Biochemist: The site mixes greasy patches with acidic and basic side chains, so a binder has to cover hydrocarbon while finding partners for charges of both signs. The target is a Gram-negative pili assembly chaperone from Prochlorococcus.

Target sequence: MNKSLTISDSLIGSLCREIEYIRHRYKTVTISLQNSKDKILRERLLNEIISLKQRRLELIDISEQFRSKFQSSISKLFLYELCNRPL

Starting minibinder: MERRRAERRLERSERRWRLTRRFFRLGQRVLELEEAIENAGGASPEELEALEREYRRLLRQMERIWRELNQ

This is the structural model for those sequences.
């Protein structure tokens, strides 16, 4: 019985959602950095940018580990596009 | 005020990331269990039931995390 189809779809959706969340945070942090003059705040925002880039790389790696388990071709293409679009 | 607001955002972001990593780690284990259950032709009934019990347990944990992430 192929129960993994339902779980696989949930994992793909969750990966897409988290990558989109990271993209939104990156945009927000970048705007905050442009508007900030405070040295300590700027340092924290820069560290967050580094962290967001690293989190994106981890999610891409996770998506590769799951690739053979994903059954939906359309969902895989969507995830691939999302992973390859630059921040 | 600006620093405190940024610090609260960073705390929420870190907590969210910890949950996210755990969710996908559980997902990987769930998929591995599915394969093990499918390939368990020689397993005893007790061994198979243990695998299925762990599978359901992990799914429940994933569901709880998912709901928290979507609050």
């Amino acid at each position: 019985m192929n129960k993994s189809l339902t779980i696989s779809d949930s994992l793909i959706g969750s990966l897409c959602r988290e990558i989109e969340y990271i993209r939104h945070r990156y945009k927000t942090v970048t705007i905050s950095l442009q508007n900030s003059k405070d040295k300590i705040l700027r340092e924290r925002l820069l560290n967050e940018i580094i962290s967001l880039k690293q989190r994106r790389l981890e999610l891409i790696d996770i998506s590769e580990q799951f690739r053979s388990k994903f059954q939906s071709s359309i969902s895989k293409l969507f995830l691939y596009e999302l992973c390859n679009r630059p921040l | 005020m600006e620093r405190r607001r940024a610090e609260r955002r960073l705390e929420r972001s870190e907590r969210r990331w910890r949950l996210t990593r755990r969710f996908f780690r559980l997902g990987q284990r769930v998929l591995e269990l599915e394969e093990a259950i499918e390939n368990a032709g020689g397993a005893s009934p007790e061994e198979l039931e243990a695998l299925e019990r762990e599978y359901r347990r992990l799914l429940r944990q994933m569901e709880r995390i998912w709901r928290e992430l979507n609050q």

Structural biologist: All structures and outcomes here are computed, so real binding may differ. The binder's first helix lies along a mostly helical target surface and supplies nearly all the contacts. Each round mutates the template, meaning the best binder so far.

Biochemist: Round one pairs A6Q with E35D. A6 grazes target L41, and E35 forms a salt bridge with target K69. Is the variant predicted to bind worse than the start?

Structural biologist: No, better, and it becomes the template. Q6 rests against target L41 and R44, hydrogen bonding to the L41 backbone and to R44, while D35 keeps the bridge. Glutamine's reach is a plausible cause, though the mutations are not separated.

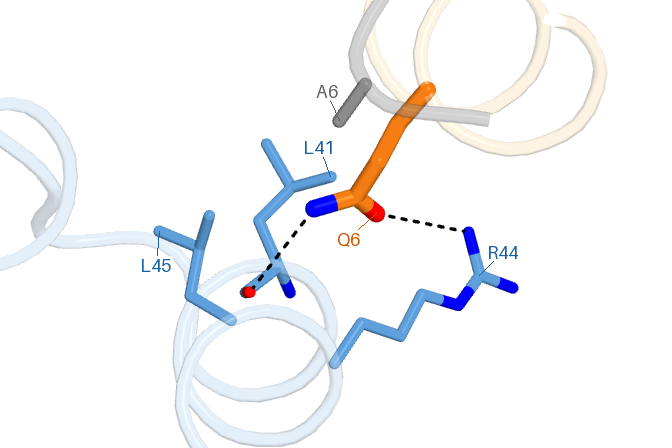
A6Q beside target L41, R44 and L45, with the old side chain gray, the new one orange and target residues blue. The close-ups each come from a single predicted structure, whose polar contacts are dashed; the text counts only contacts that most of the models share.

Biochemist: Next come W17H and W66R. W17 lies against target R55, E58 and L59, while W66, on the second helix, brushes target S14 and R17. Which way, if any, does predicted binding move?

Structural biologist: Sharply downward, with no reliable docking. Histidine offers less surface, and arginine may be repelled by target R17, but either mutation could be responsible.

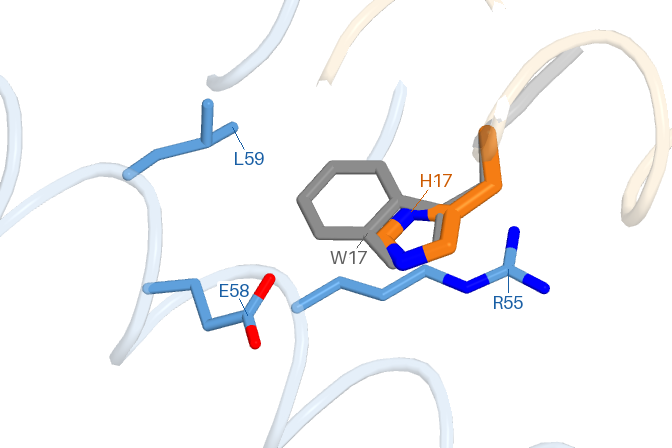
W17H laid onto the template's pose, near target R55, E58 and L59.

Biochemist: R16 forms a salt bridge with target E18 and leans on target Y21. Is R16S likely to reinforce the interaction?

Structural biologist: No, it likely undermines it badly, and the model finds no convincing complex. Serine presumably lacks both the charge for the glutamate and the length to cover the ring.

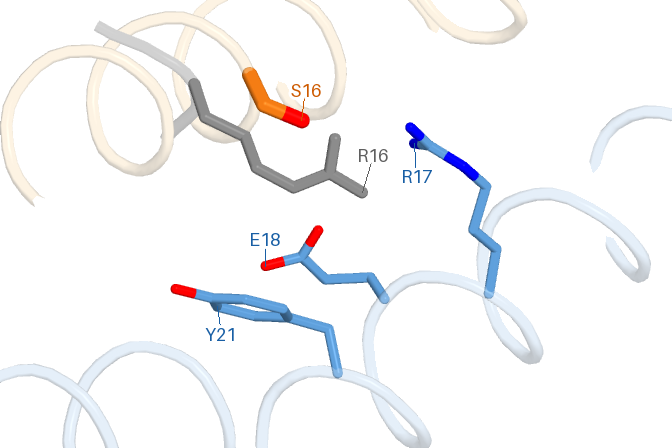
R16S with target R17, E18 and Y21.

Biochemist: R9 bridges to target E48 but also presses against the like-charged target R25. Is R9Q expected to bind worse than the template?

Structural biologist: No, better, so it joins A6Q and E35D in the template. Q9 hydrogen bonds to target R25, and relief from repulsion probably outweighs the lost bridge. Nearby, binder S13 gains a hydrogen bond to target E48, and binder Q6 one to target S32.

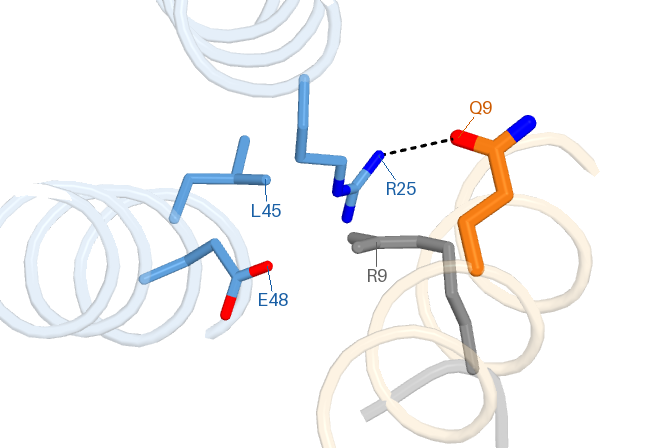
R9Q with target R25, L45 and E48.

Biochemist: Now W17H alone, replacing the indole that covers target R55, E58 and L59. In what direction would modelled binding go?

Structural biologist: Downward. H17 still meets target R55 and hydrogen bonds to E58, but leaves L59, so a polar bond seems poor payment for lost hydrophobic cover. The milder drop suggests W66R contributed earlier, although the template has since changed.

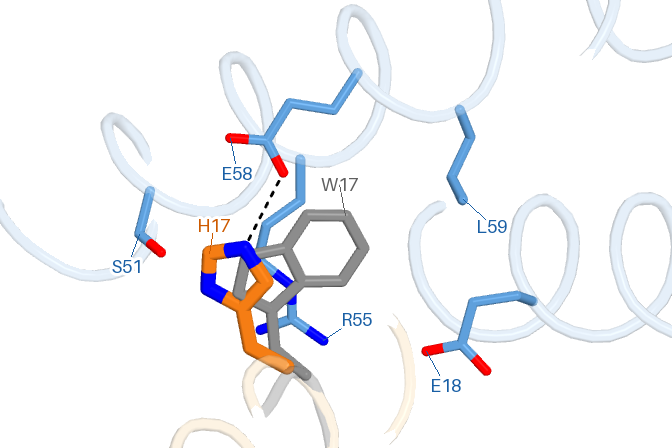
W17H with target E18, S51, R55, E58 and L59.

Biochemist: S13 hydrogen bonds to target E48 and R55, while E32 has no lasting partner. Would S13T with E32D be expected to strengthen the interaction?

Structural biologist: No, to weaken it. T13 keeps a backbone hydrogen bond to target R55 but trades serine's other bonds for one to Y21, and D32 only skims target K69. Threonine's branch may misdirect the hydroxyl, though D32 could share the blame.

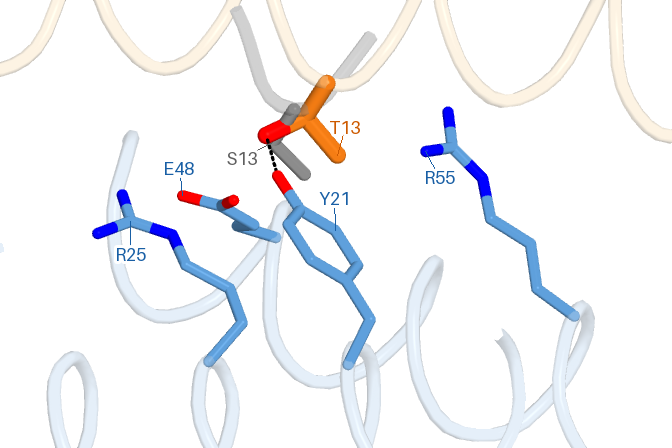
S13T with target Y21, R25, E48 and R55.

Biochemist: R3Y and R21H replace arginines that bridge to target D38 and E58, respectively. Is predicted binding worse?

Structural biologist: Yes, far worse. Y3 settles against target D38, I40 and L41, and H21 hardly reaches target E58. The added packing apparently cannot make up for the lost salt bridges, though their separate shares are unknown.

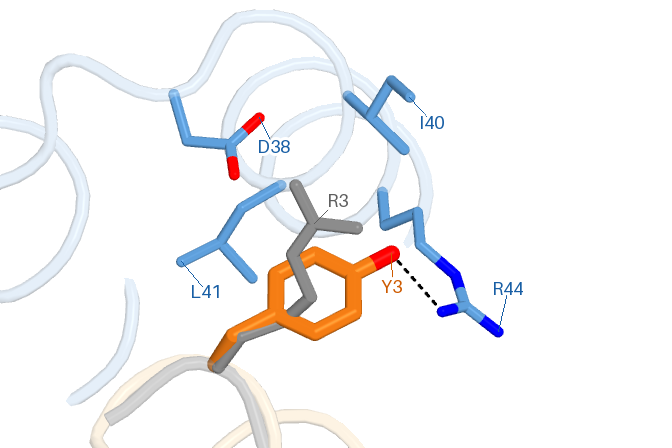
R3Y with target D38, I40, L41 and R44.

Biochemist: F24 sits among target L11, S14, L15, L59 and I62. Where would F24Q take computed binding?

Structural biologist: Steeply down, leaving no trustworthy placement of the binder. An amide would probably give up water in this largely hydrocarbon patch and get few hydrogen bonds back.

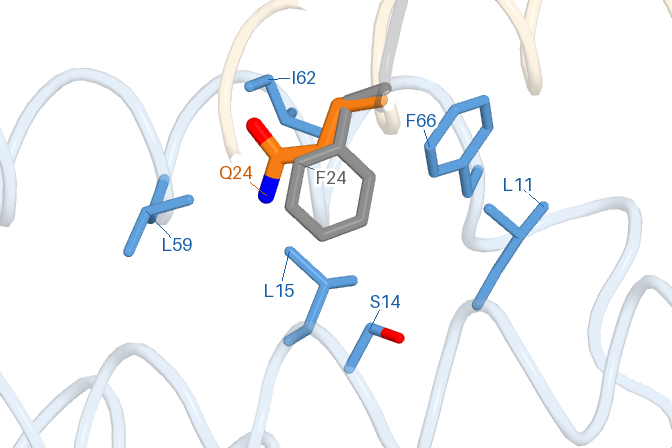
F24Q laid onto the template's pose, among target L11, S14, L15, L59, I62 and F66.

Biochemist: This round combines W17F and E34D. W17 covers target R55, E58 and L59, and E34 just reaches target I7. Is the interaction likely reinforced?

Structural biologist: No, likely much undermined. F17 keeps tryptophan's partners and adds target E18, while D34 grazes target S4. Binder F24 slips off target S14 and L59, but the contacts don't explain so large a drop or assign it to either mutation.

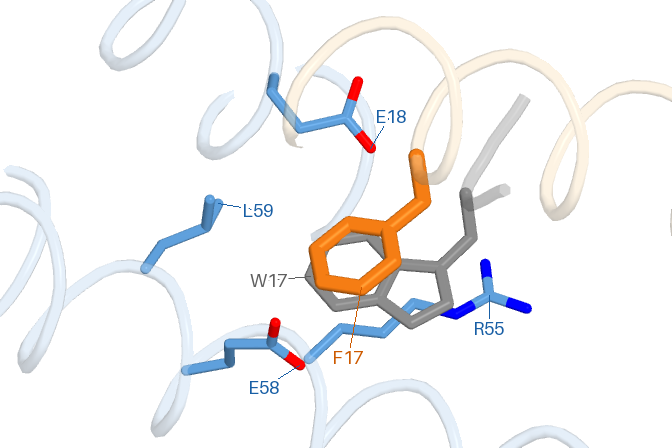
W17F with target E18, R55, E58 and L59.

Biochemist: L10 nestles against target R44 and E48. Is L10K modelled as a worse binder than the template?

Structural biologist: Yes, worse. K10 stays against target E48 without forming a salt bridge and loses R44, and binder S13 loses its bond to E48. Leucine can lie along an arginine's carbon chain, whereas lysine's charge is probably unwelcome there.

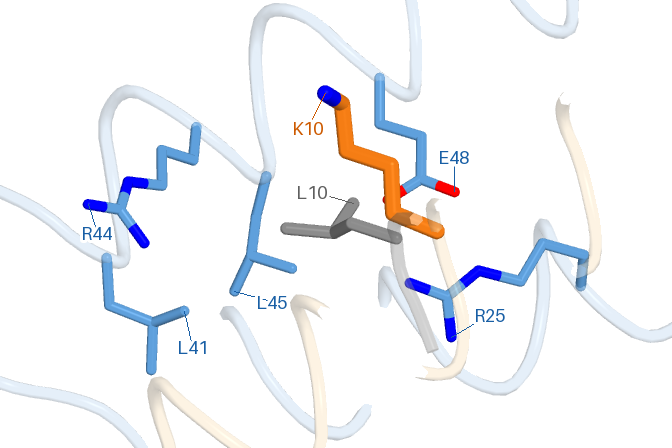
L10K with target R25, L41, R44, L45 and E48.

Biochemist: E34Q removes the charge from a side chain that only brushes target I7. Does predicted binding shift either way?

Structural biologist: It stays about level, and the template stands. Q34 rests on target S4, so the charge at this edge appears dispensable.

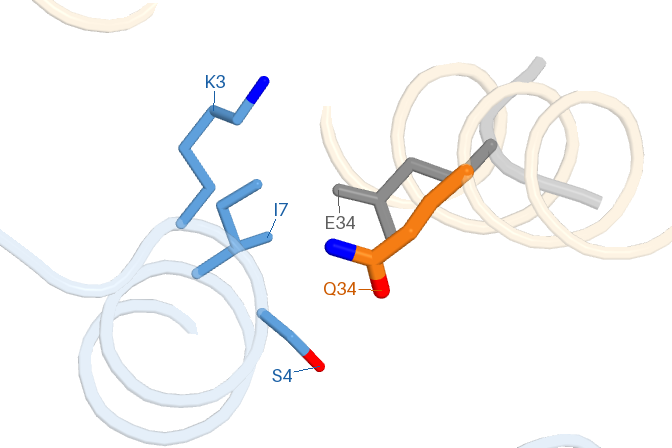
E34Q with target K3, S4 and I7.

Biochemist: Take L10I with F23L. L10 contacts target R44 and E48, and F23 contacts target S14. Should we expect a stronger interaction?

Structural biologist: No, it is likely left as is, and neither is kept. I10 retains both partners, while L23 has only a glancing contact with target S14. An uncharged aliphatic residue seems sufficient at 10, and the ring at 23 seems to add little.

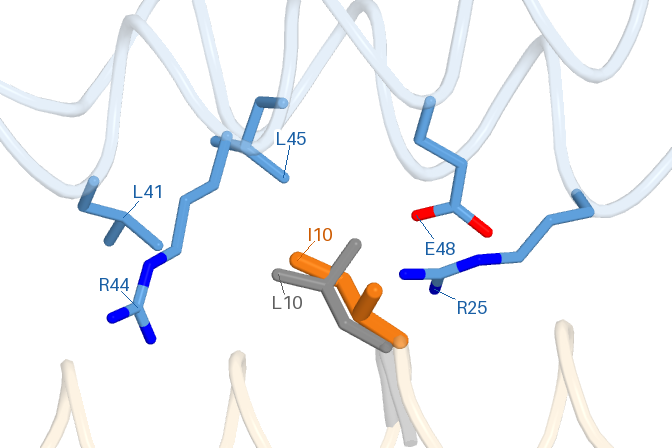
L10I with target R25, L41, R44, L45 and E48.

Biochemist: F24V alters the residue amid target L11, S14, L15, L59 and I62. With it comes L59F, where the binder's second helix meets target I7. Is this pair predicted to bind worse?

Structural biologist: Yes, it is. V24 reaches only target L15 and I62, while F59 keeps target I7. Valine probably underfills the patch, although F59 may contribute to the loss.

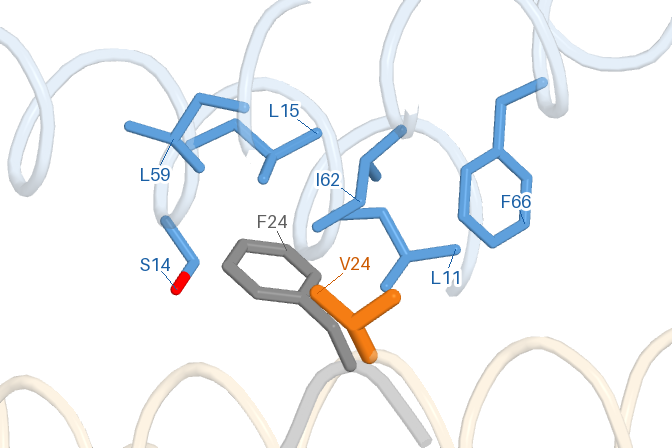
F24V with target L11, S14, L15, L59, I62 and F66.

Biochemist: S13 hydrogen bonds to target E48 and R55, the latter through a backbone bond too. In what direction would S13P move modelled binding?

Structural biologist: Far downward. P13 loses those bonds and merely brushes target R55. Proline has no hydroxyl and tends to bend helices, which may be why binder Q6 also leaves target L41 and binder L10 leaves target R44.

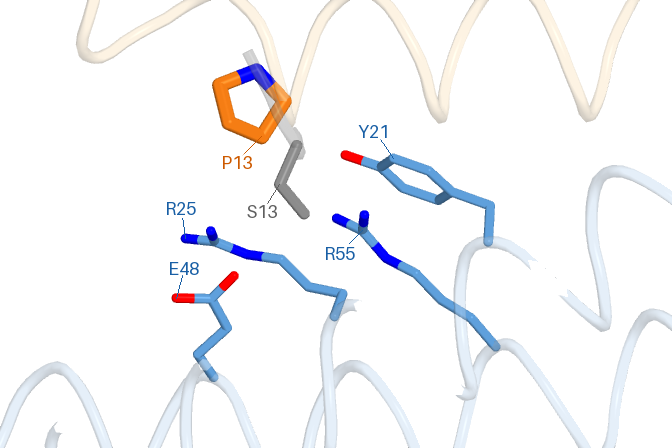
S13P with target Y21, R25, E48 and R55.

Biochemist: Q9 hydrogen bonds to target R25, and Q28 lies against target F66. Are Q9S and Q28L likely to reinforce binding?

Structural biologist: No, it is likely unchanged, so the template stays. S9 preserves the hydrogen bond, consistent with a neutral polar group suiting that spot. L28 touches target Q65 as well as F66, for no evident net gain.

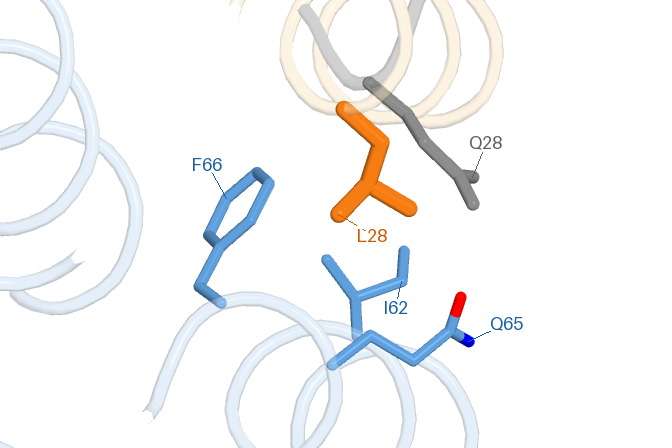
Q28L with target I62, Q65 and F66.

Biochemist: E14R reverses a charge that makes slight contact with target R55. Is the variant computed to bind worse?

Structural biologist: No, it is about equivalent and is not carried forward. R14 stays just as loosely associated with target R55, probably with enough water around it to soften any repulsion.

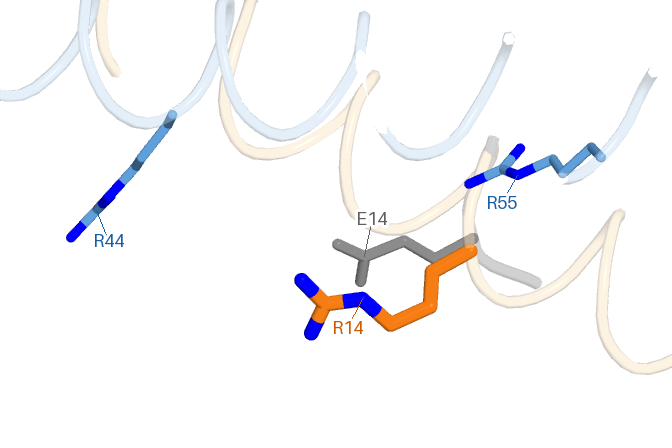
E14R with target R44 and R55.

Biochemist: Consider Q6R with L31R. Q6 hydrogen bonds to target S32 and rests on L41, while L31 sits against target L11, F66 and K69. Which way does predicted binding go?

Structural biologist: Strongly downward, with no dependable bound arrangement. R31 would bring charge onto hydrophobic surface beside a lysine, and R6 would lie near target R44. Either could be the cause.

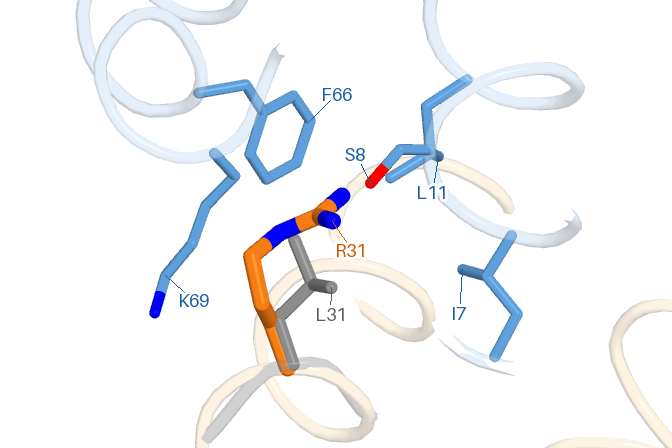
L31R laid onto the template's pose, near target I7, S8, L11, F66 and K69.

Biochemist: Y55, on the binder's second helix, grazes target I7. Is Y55L expected to strengthen the interaction?

Structural biologist: No, it likely makes little difference, and the template remains. L55 has no persistent target contact, suggesting that tyrosine contributes little.

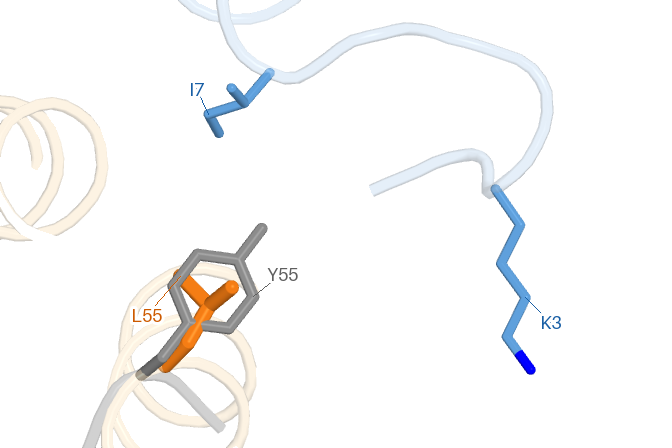
Y55L with target K3 and I7.

Biochemist: E14Y comes with R16I. E14 skims target R55, while R16 bridges to target E18 and lies against E18 and Y21. Is predicted binding worse than the template's?

Structural biologist: Yes, much worse, and the model cannot settle on a complex. Losing the arginine is the likelier cause, given R16S and the tolerance of E14R, but tyrosine's bulk is not ruled out.

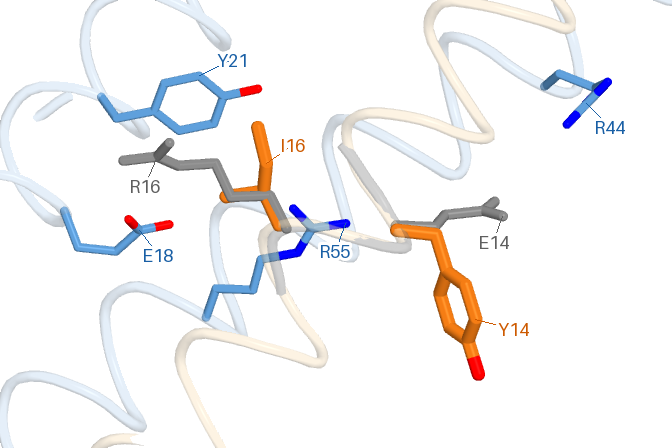
R16I and E14Y laid onto the template's pose, near target E18, Y21, R44 and R55.

Biochemist: Which design comes out best overall?

Structural biologist: The one carrying A6Q, R9Q and E35D. It is predicted to bind better than the start, with a confidently modelled interface.

Its sequence is: MERRRQERQLERSERRWRLTRRFFRLGQRVLELEDAIENAGGASPEELEALEREYRRLLRQMERIWRELNQ

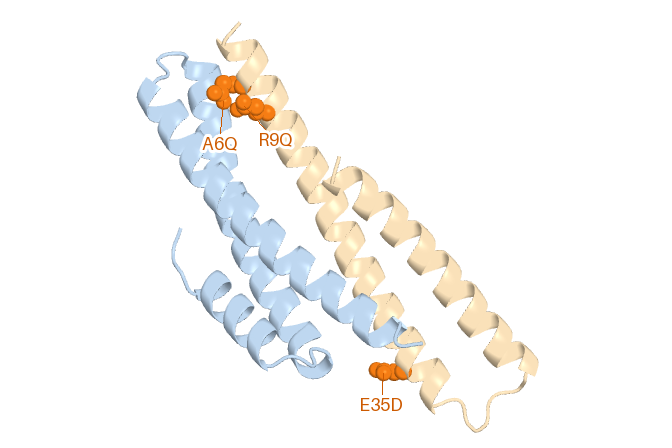
The whole final complex, with the target pale blue, the binder pale orange and side chains that differ from the start as orange spheres.

Biochemist: So what does this target want from a binder?

Structural biologist: The predictions favor large aromatic anchors: binder F24 in the patch around target L11, L15, L59 and I62, and binder W17 across target R55, E58 and L59. They favor arginine at 16 for target E18, serine at 13 for target E48 and R55, and an uncharged aliphatic residue at 10. Position 9 prefers a neutral hydrogen bonder facing target R25.

Evidence from paired mutations, which is less certain, supports glutamine at 6, leucine at 31 and the arginines at 3 and 21. Binder positions 14, 34 and 55 tolerate some change. The predictions argue against smaller or polar anchors, proline within the contact helix, stripping arginines from their acidic partners at 16 or at 3 and 21 together, and positive charge pressed against target R25 or R44.